Designing an antibody Fv against NikR

The target is NikR, a CopG family transcriptional regulator from Haloredivivus sp., and the sequence used here may be just one of its domains.

Target sequence: MSGLHQDLNDRDELRGEMNAVIVVRHPHKHEHGISEISHRFDDVVTTQLHSKLNSEKCLEVFHTNGSAEKIIEFYNQLEGSKHTESVNILPQNTP

Starting Fv: VH: QVQLVQSGPEVKKPGTSMKISCKASGFTKDYDVAQWVRQARGQRLEWIGWIDIKKGETNYAQKFQERVTITRDMSTSTAYMELSSLRSEDTAVYYCAASYTPGTALRYWGQGTLVTVSS VL: DIQMTQSPSSLSASVGDRVTITCRASQSIHRLLNWYQQKPGRAPKLLIYAASFLRSGVPSRFSGSGSGTDFTLTISSLQPEDFATYYCQQSWSDPYTFGQGTKLEIK

A model of the two together, with the target as the first chain:
């Protein structure tokens, strides 16, 4: 995680526009909490795929495009949330 | 760039109300949540509450719950904060600020509005 | 309410110095900690969000670190324009509380 944060801070595209995939693993019972967070970032979410992993766990895949700082705040809101078990971000922008 | 411009300073008597406006100029879709914070002389910043600009949803710090009302006018890109039953300890500079969500950083700030409450 | 305690309350330093300011939360706030700079008579300005991410346009001499309850703002080589008061703010749980501030003065 520390290396990821360093890389994110150093990228020029994180100060403008960016395209990224955010992958979230969460308990099924926390689905509403994920939706509450993601709803506030509707303008950067282009696709959301919801998958059941088993009877208790779910996976969300958010394809995002827009303001890099807004996408990073979305990632951090998810990562800091009590509703999520893991959150990973995969930036897709290249110079 | 988004600029937030607040209404001018006010001098009020205890027991009255005040209402501050905060107009976004150059406003974009990035102005999702308006938040209000105050700073009394020599004291730390104190969070008051927020409003979701699109939905009109609000949330207030418990301390202010009975006295504060935050509203918005989408047609003018303006948020308002009204504080009633004013006391001398309400003397402070009041700031509006903008964030993506309630739980994210305050990215744009108004210039501040000094409200002085004196008998 | 989550109490935010900054240390030191004030600090004297010279241009070129490395400066470290700490912020402690009374309970875990994960990484939802923001840093602001405020000059007299002006509104605060966001420097760092989510503990360690620099706001666009903020010089790279500013950095932030920490998670949980203990956080640090560092200025690697102090410049004349950095003399100001610095505030941390948690944004994990309402009320979104601020630290008492750290006043950074020229020596």
């Amino acid at each position: 995680m520390s290396g990821l944060h360093q890389d994110l801070n150093d990228r020029d595209e994180l100060r403008g526009e960016m395209n990224a995939v955010i992958v979230v693993r969460h308990p099924h019972k926390h689905e509403h909490g994920i939706s509450e967070i993601s709803h506030r970032f509707d303008d950067v979410v282009t696709t959301q795929l919801h998958s059941k992993l088993n009877s208790e766990k779910c996976l969300e895949v958010f394809h995002t495009n827009g303001s890099a700082e807004k996408i990073i705040e979305f990632y951090n809101q998810l990562e800091g949330s009590k509703h999520t078990e893991s959150v990973n971000i995969l930036p897709q922008n290249t110079p | 760039q988004v600029q937030l411009v607040q209404s001018g300073p006010e001098v009020k008597k205890p027991g009255t109300s005040m209402k501050i406006s905060c107009k976004a100029s150059g406003f974009t879709k990035d102005y999702d949540v308006a938040q209000w914070v105050r700073q009394a002389r020599g004291q730390r910043l104190e969070w008051i509450g927020w409003i979701d600009i699109k939905k009109g949803e609000t949330n207030y710090a418990q301390k202010f719950q009975e006295r504060v009302t935050i509203t918005r006018d989408m047609s003018t890109s303006t948020a308002y904060m009204e504080l009633s039953s004013l006391r001398s300890e309400d003397t402070a500079v009041y700031y509006c600020a903008a964030s993506y969500t309630p739980g994210t950083a305050l990215r744009y700030w108004g210039q501040g509005t000094l409200v002085t409450v004196s008998s | 309410d989550i109490q935010m305690t900054q240390s030191p309350s004030s600090l004297s330093a010279s241009v070129g110095d490395r400066v470290t300011i700490t912020c402690r939360a009374s309970q875990s706030i994960h990484r939802l900690l923001n840093w602001y700079q405020q000059k007299p008579g002006r509104a605060p300005k966001l420097l760092i969000y989510a503990a360690s991410f620099l706001r666009s346009g903020v010089p790279s001499r500013f950095s932030g670190s920490g998670s949980g309850t203990d956080f640090t703002l560092t200025i690697s080589s102090l410049q004349p324009e950095d003399f100001a008061t610095y505030y941390c703010q948690q944004s994990w749980s309402d009320p979104y509380t601020f630290g008492q501030g750290t006043k950074l003065e020229i020596k």

Binder residues carry the prefix H: for the heavy chain or L: for the light chain, and are numbered sequentially along each chain. Residues without a prefix belong to the target. All structures are predicted, and effects on binding are computed from them rather than measured.

The site is mostly helical. It takes in an N-terminal stretch around H5, L8 and N9, a segment from H39 to D43, and a helix running from E69 to G80, where acidic and amide side chains surround I72.

In the starting model, CDR-H3 lies across R40, F41 and the E69 to Q77 stretch, while H:D52 and H:E57 of CDR-H2 form salt bridges with R40. CDR-L2 covers H5, L8, N9 and I72, and CDR-L1 reaches N76 and G80. This design is the first baseline. Each round makes one or more swaps in the baseline and is compared with it, and a variant takes over only if it comes out ahead.

Round 1 tries H:K29D + H:D32N + H:R107Y, which is predicted to be deleterious. In CDR-H1, H:K29 only grazes D43 and H:D32 only grazes K70, and neither replacement keeps a steady contact. In CDR-H3, H:R107 gives up salt bridges to E69 and E73, while the tyrosine rests against both and hydrogen bonds to E73. Every swap removes or reverses a charge that complemented a nearby target residue, but this round cannot show which matters. The baseline stays.

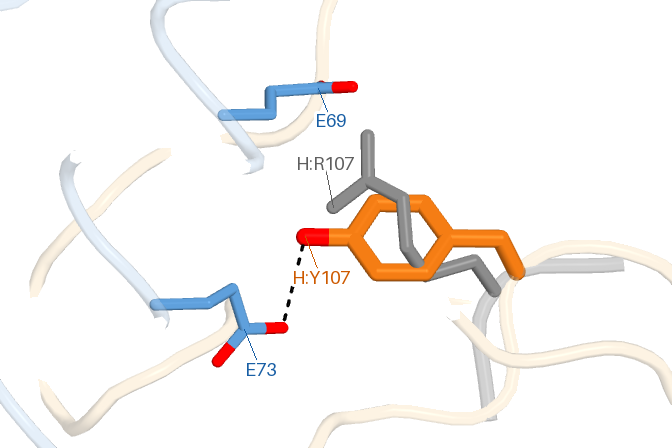
H:R107Y beside E69 and E73, with the old side chain in gray, the new one in orange and target residues in blue. Dashes in these pictures mark polar contacts in a single prediction; some don't hold up in repeat predictions, and the text doesn't count them.

Round 2, H:T101Q + L:S52I, is predicted to bind far worse. H:T101 in CDR-H3 normally sits against R40 and F41, and L:S52 in CDR-L2 makes a backbone hydrogen bond to N9. The variant cannot be placed reliably on the target, so there are no new contacts to read. Both replacements are larger, and either might crowd a close approach.

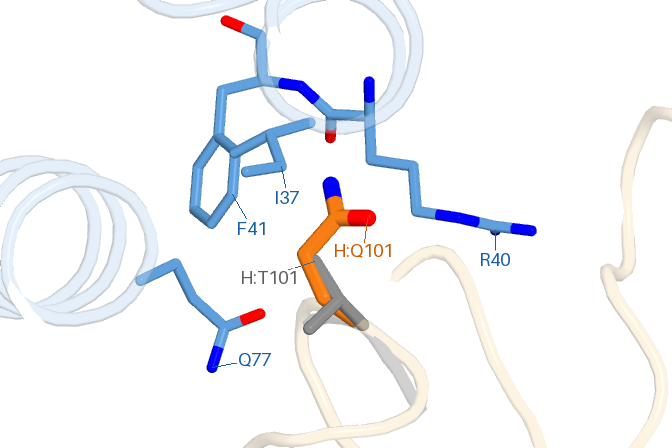
H:T101Q near I37, R40, F41 and Q77, with the variant overlaid on the earlier design's pose.

Round 3 makes the single CDR-H3 swap H:Y100F and is predicted to be neutral. Tyrosine lies against K70 and E73, and phenylalanine keeps that arrangement while also touching E69. Long charged side chains offer carbon stems for a ring to lean on, which may explain why the hydroxyl seems dispensable. The baseline keeps its tyrosine.

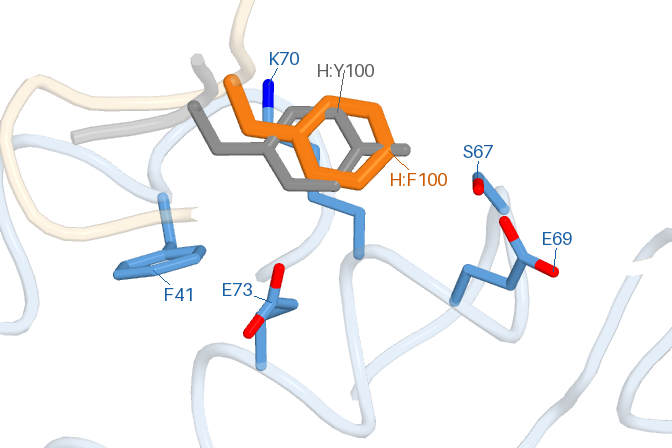
H:Y100F among F41, S67, E69, K70 and E73.

In round 4, H:D52F + H:Y100V + L:F53Y is a much poorer predicted binder. The model settles on no dependable arrangement. The swaps remove the acid of H:D52 that pairs with R40, take the ring off K70 and E73, and add a hydroxyl where L:F53 nestles among H5, L8, N9 and I72. Any of these could be costly.

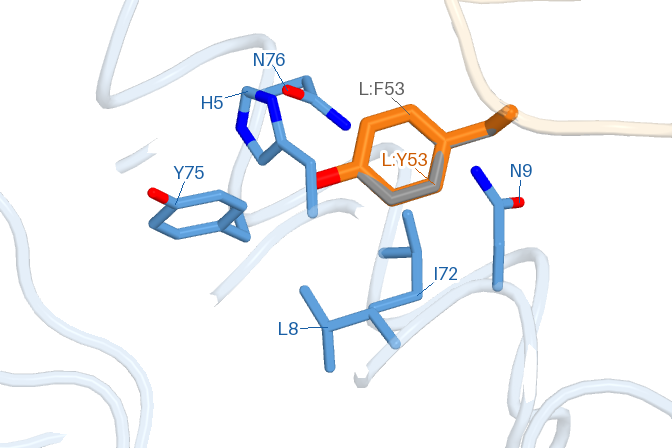
L:F53Y near H5, L8, N9, I72, Y75 and N76, with the variant superposed on the earlier design's pose.

Round 5 changes only L:A50N, which is expected to reduce affinity sharply. The methyl group of this CDR-L2 alanine sits against N76, and with asparagine the pose becomes uncertain. Although amides can hydrogen bond to each other, the likely reading is that this spot has too little room for one, or cannot satisfy its polar atoms.

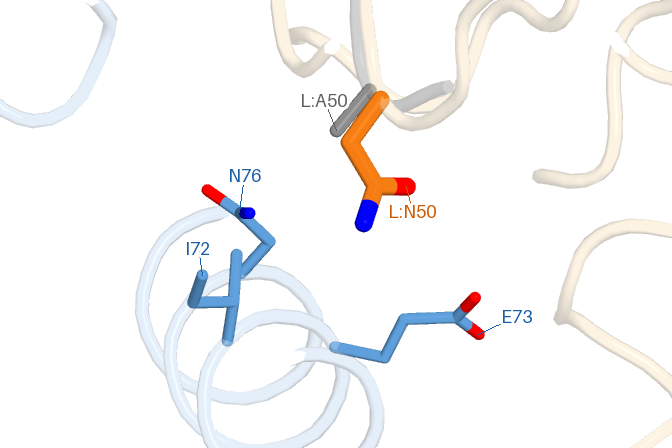
L:A50N next to I72, E73 and N76.

Round 6 pairs H:G103Y + L:S52R and is predicted to be strongly deleterious. The original residues both make backbone hydrogen bonds, H:G103 to Q77 and L:S52 to N9, and the variant has no trustworthy pose. A backbone that comes this close may leave little space for a bulky side chain, and replacing glycine also restricts how CDR-H3 can turn.

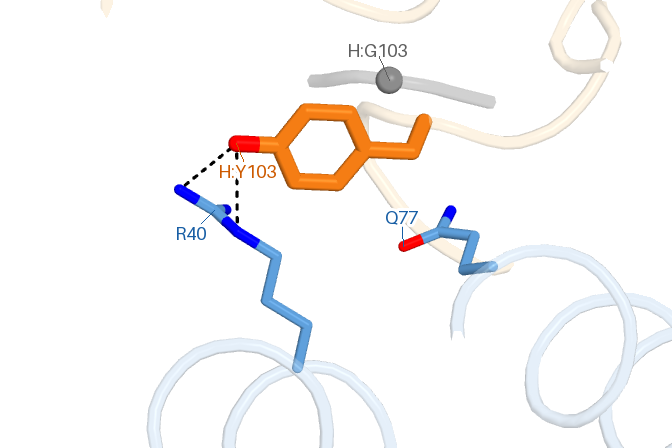
H:G103Y beside R40 and Q77.

Round 7, H:Y100N + H:R107N + L:F53L, is predicted to bind much worse. Short amides replace the residues that cover E69, K70 and E73, and leucine replaces the ring at L8 and I72. No convincing complex forms in the model, plausibly because both chains lose contact surface at once.

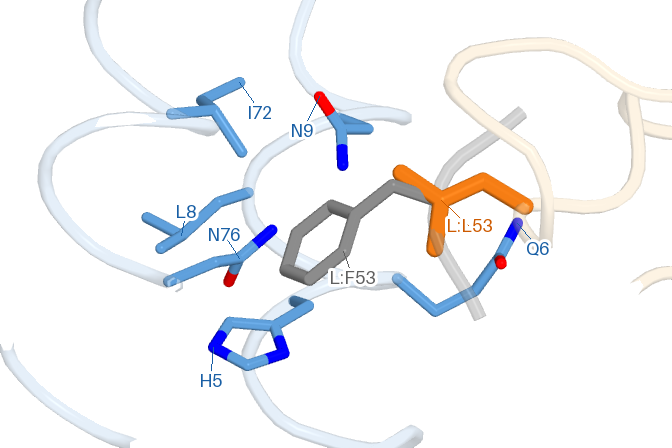
L:F53L among H5, Q6, L8, N9, I72 and N76.

Round 8 combines H:Y100F + H:R107Y and is predicted to be beneficial. H:F100 rests on E69, K70 and E73, while H:Y107 trades the arginine's salt bridges for packing against E69 and E73 and a hydrogen bond to E73. Nearby, H:T101 gains a hydrogen bond to Q77 as H:T104 loses touch with it. Since H:Y100F alone is neutral, the gain appears to come from H:Y107, at least alongside H:F100. A ring with a hydrogen bond donor may suit these glutamates better than a flexible countercharge does. The setback in round 1 could then reflect its CDR-H1 swaps or the absence of H:F100. This variant becomes the baseline.

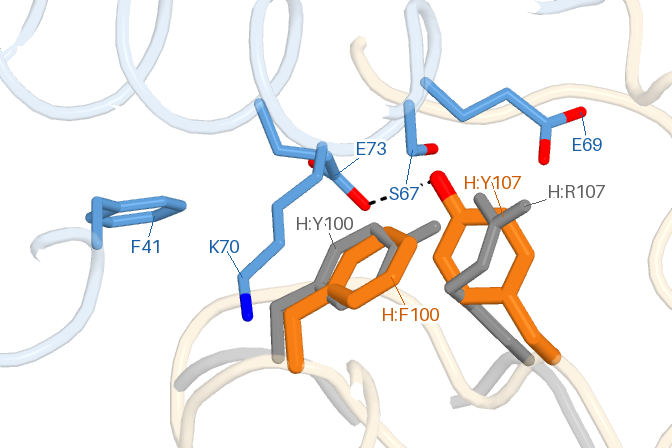
H:Y100F and H:R107Y with F41, S67, E69, K70 and E73.

Round 9 tests H:T104I, which is expected to reduce affinity greatly. This CDR-H3 threonine lies against E73, and the isoleucine variant cannot be positioned with confidence. Both residues are beta-branched, so the probable cause is the extra bulk or the loss of a hydroxyl in polar surroundings.

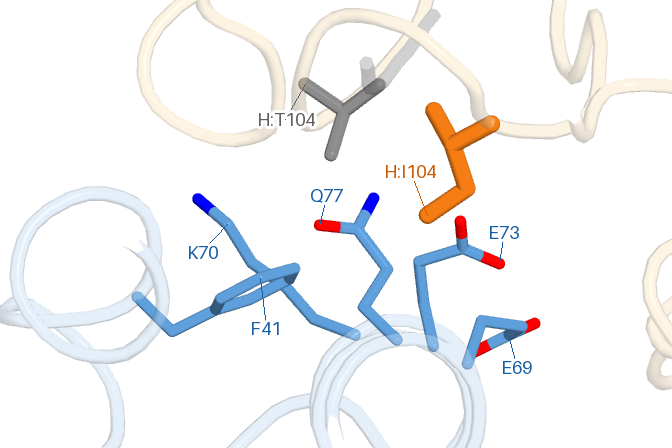
H:T104I near F41, E69, K70, E73 and Q77.

In round 10, H:D30V + L:F53L + L:S56D is a far poorer predicted binder. In the current baseline, H:D30 sits near the like-charged D43, but it also touches K70 and makes a backbone hydrogen bond to it. L:F53 covers L8 and I72, and L:S56 hydrogen bonds to the backbone of R15 and, through a backbone bond, to E69. The variant's placement is unreliable. Any relief of repulsion at D43 may be outweighed by the lost ring or by a new acid beside E69.

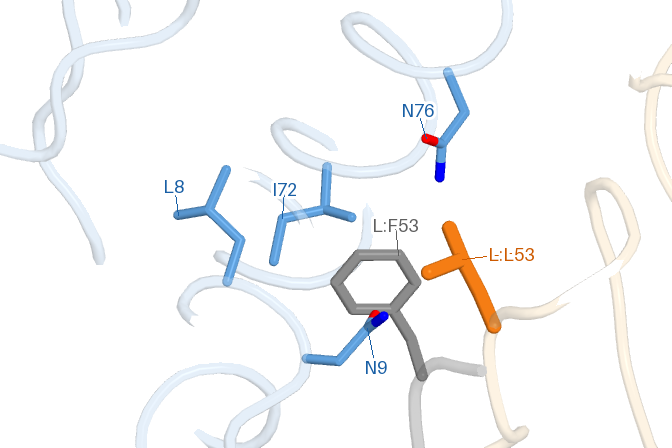
L:F53L beside L8, N9, I72 and N76.

Round 11, H:A105K + L:Y49K + L:L54Y, is predicted to be highly deleterious. H:A105 makes a backbone hydrogen bond to E73, the framework residue L:Y49 spreads over E69, I72 and E73, and L:L54 makes a backbone hydrogen bond to N9. Lysines might seem natural partners for the glutamates, yet no credible pose results. Added charge may be a poor exchange for close fit, though the larger residue at L:54 could also be responsible.

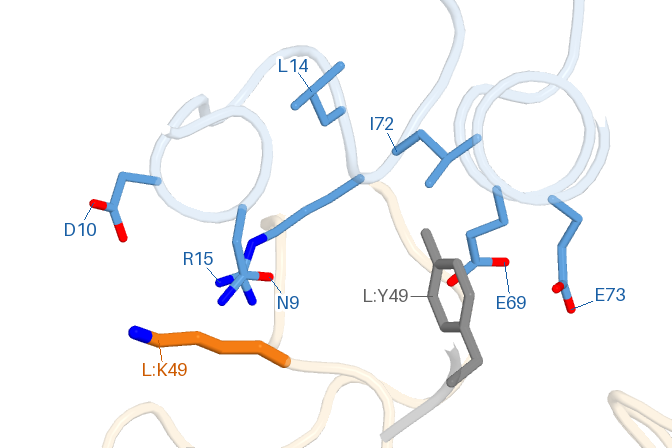
L:Y49K near N9, R15, E69, I72 and E73, with the variant overlaid on the earlier design's pose.

Round 12 makes H:K29Y + H:D30I + L:L54E and is predicted to bind far worse. CDR-H1 loses its charges near D43 and K70, and a glutamate replaces the leucine beside N9 on an already acidic target. The pose is too uncertain to tell these effects apart. As in round 10, a hydrophobic residue at H:30 brings no visible benefit.

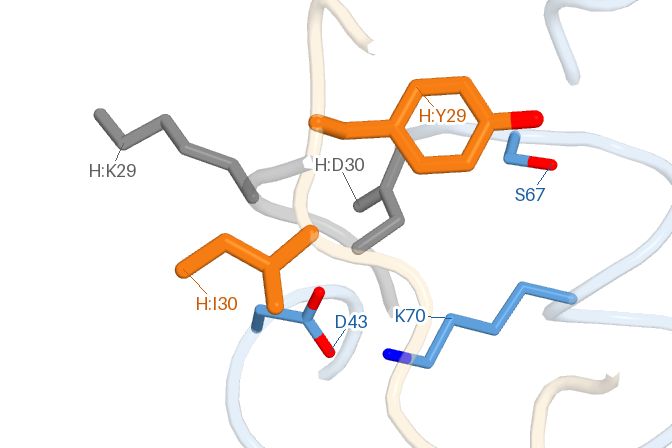
H:D30I and H:K29Y beside D43, S67 and K70.

Round 13, H:I53T + L:H30K + L:S52D, is expected to enhance affinity. Neither residue at H:53 in CDR-H2 has a steady target contact, and L:K30 in CDR-L1 touches G80 just as the histidine did. L:D52 keeps the backbone bond to N9 and now also leans on H5 and hydrogen bonds to it, while H:T101 loses its bond to Q77. A short carboxylate is a good partner for histidine, making L:S52D a plausible contributor, but no variant isolates it. All three swaps enter the baseline.

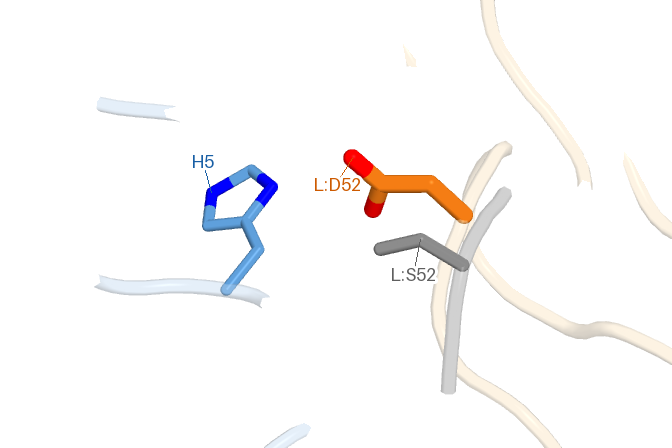
L:S52D next to H5.

Round 14 makes the lone swap L:L54I and gives a better predicted binder. Leucine and isoleucine show the same backbone hydrogen bond to N9, so the contacts do not explain the gain. Beta-branching might steady CDR-L2, but that is conjecture. L:I54 is carried forward.

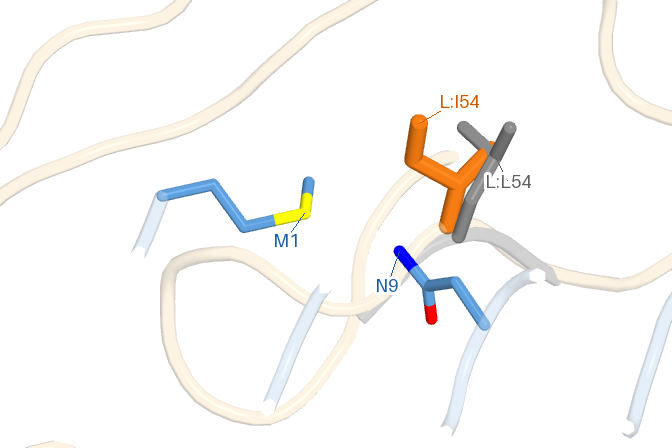
L:L54I near M1 and N9.

Round 15, H:T101I + H:Y107R + L:Y49N, is predicted to be strongly deleterious. The Fv shifts on the target. H:I101 meets I37 instead of R40 and F41, the restored H:R107 finds no steady partner, and L:N49 hydrogen bonds to N76 instead of covering E69, I72 and E73. L:L32 and L:W92 pick up G80 and K82, but the CDR-H2 salt bridges to R40 and the H:D30 bond to K70 disappear. Stripping both tyrosines from the helix may be what lets the binder slide. The baseline is unchanged.

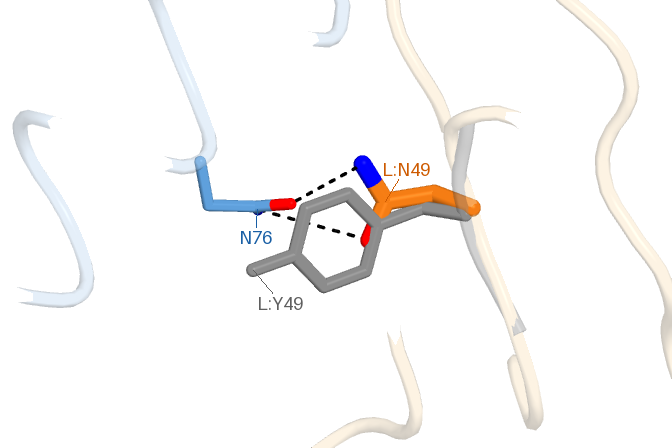
L:Y49N beside N76, with the old binder superposed on the new pose.

Round 16 tries H:L106P + L:L32F, which is predicted to be neutral. H:106 in CDR-H3 has no steady target contact either way, while the ring at L:32 in CDR-L1 lies on Q77 and G80 rather than N76. H:P102 gains a backbone bond to Q77, H:T104 reaches F41 and L:I54 touches N9. In exchange, H:T101 leaves F41, and H:D52 and H:E57 lose their salt bridges to R40. The gains and losses appear to cancel, and the baseline stays.

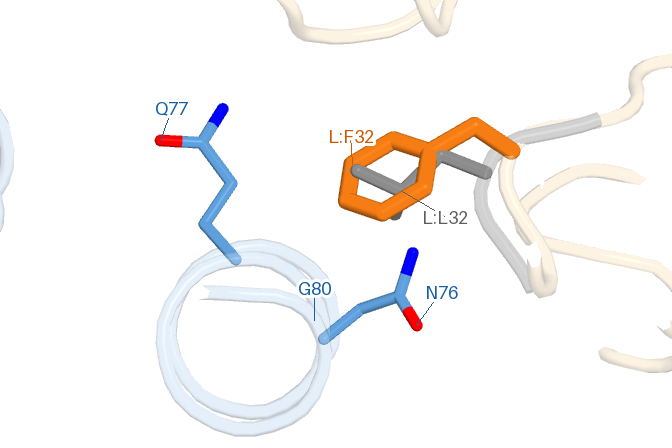
L:L32F near N76, Q77 and G80.

The best design overall is the one from round 14, carrying H:I53T + H:Y100F + H:R107Y + L:H30K + L:S52D + L:L54I. It is predicted to bind far better than the start, and its interface is modelled with confidence.

Final Fv: VH: QVQLVQSGPEVKKPGTSMKISCKASGFTKDYDVAQWVRQARGQRLEWIGWIDTKKGETNYAQKFQERVTITRDMSTSTAYMELSSLRSEDTAVYYCAASFTPGTALYYWGQGTLVTVSS VL: DIQMTQSPSSLSASVGDRVTITCRASQSIKRLLNWYQQKPGRAPKLLIYAADFIRSGVPSRFSGSGSGTDFTLTISSLQPEDFATYYCQQSWSDPYTFGQGTKLEIK

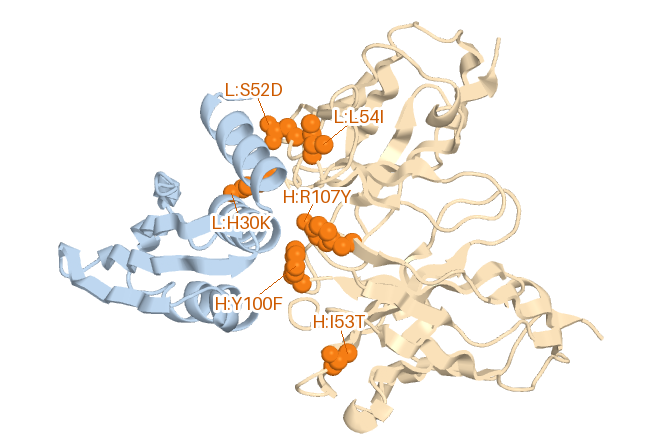
The whole final complex, with the target in pale blue, the binder in pale orange and side chains that differ from the start as orange spheres.

The predictions favor a binder that covers E69, K70, I72 and E73 with aromatic rings: phenylalanine or tyrosine at H:100, tyrosine at L:49, and tyrosine at H:107 hydrogen bonding to E73. Phenylalanine at L:53 extends that cover to H5 and L8. Variants that give up a ring at any of these positions all fare poorly, though always with other swaps present. Around this core, the best model has isoleucine at L:54, aspartate at L:52 facing H5, H:D30 by K70, and H:T101 and H:P102 against R40. Acids at H:52 and H:57 pair with R40 as well, although other contacts seem able to make up for those bridges.

Where the binder comes closest, the predictions favor small residues. The clearest cases are alanine at L:50 against N76 and threonine at H:104 against E73, with weaker evidence for H:G103 and H:A105, which make backbone bonds to Q77 and E73. The things to avoid are extra bulk at these spots and trading a well-seated ring for a positive charge simply because the target is acidic.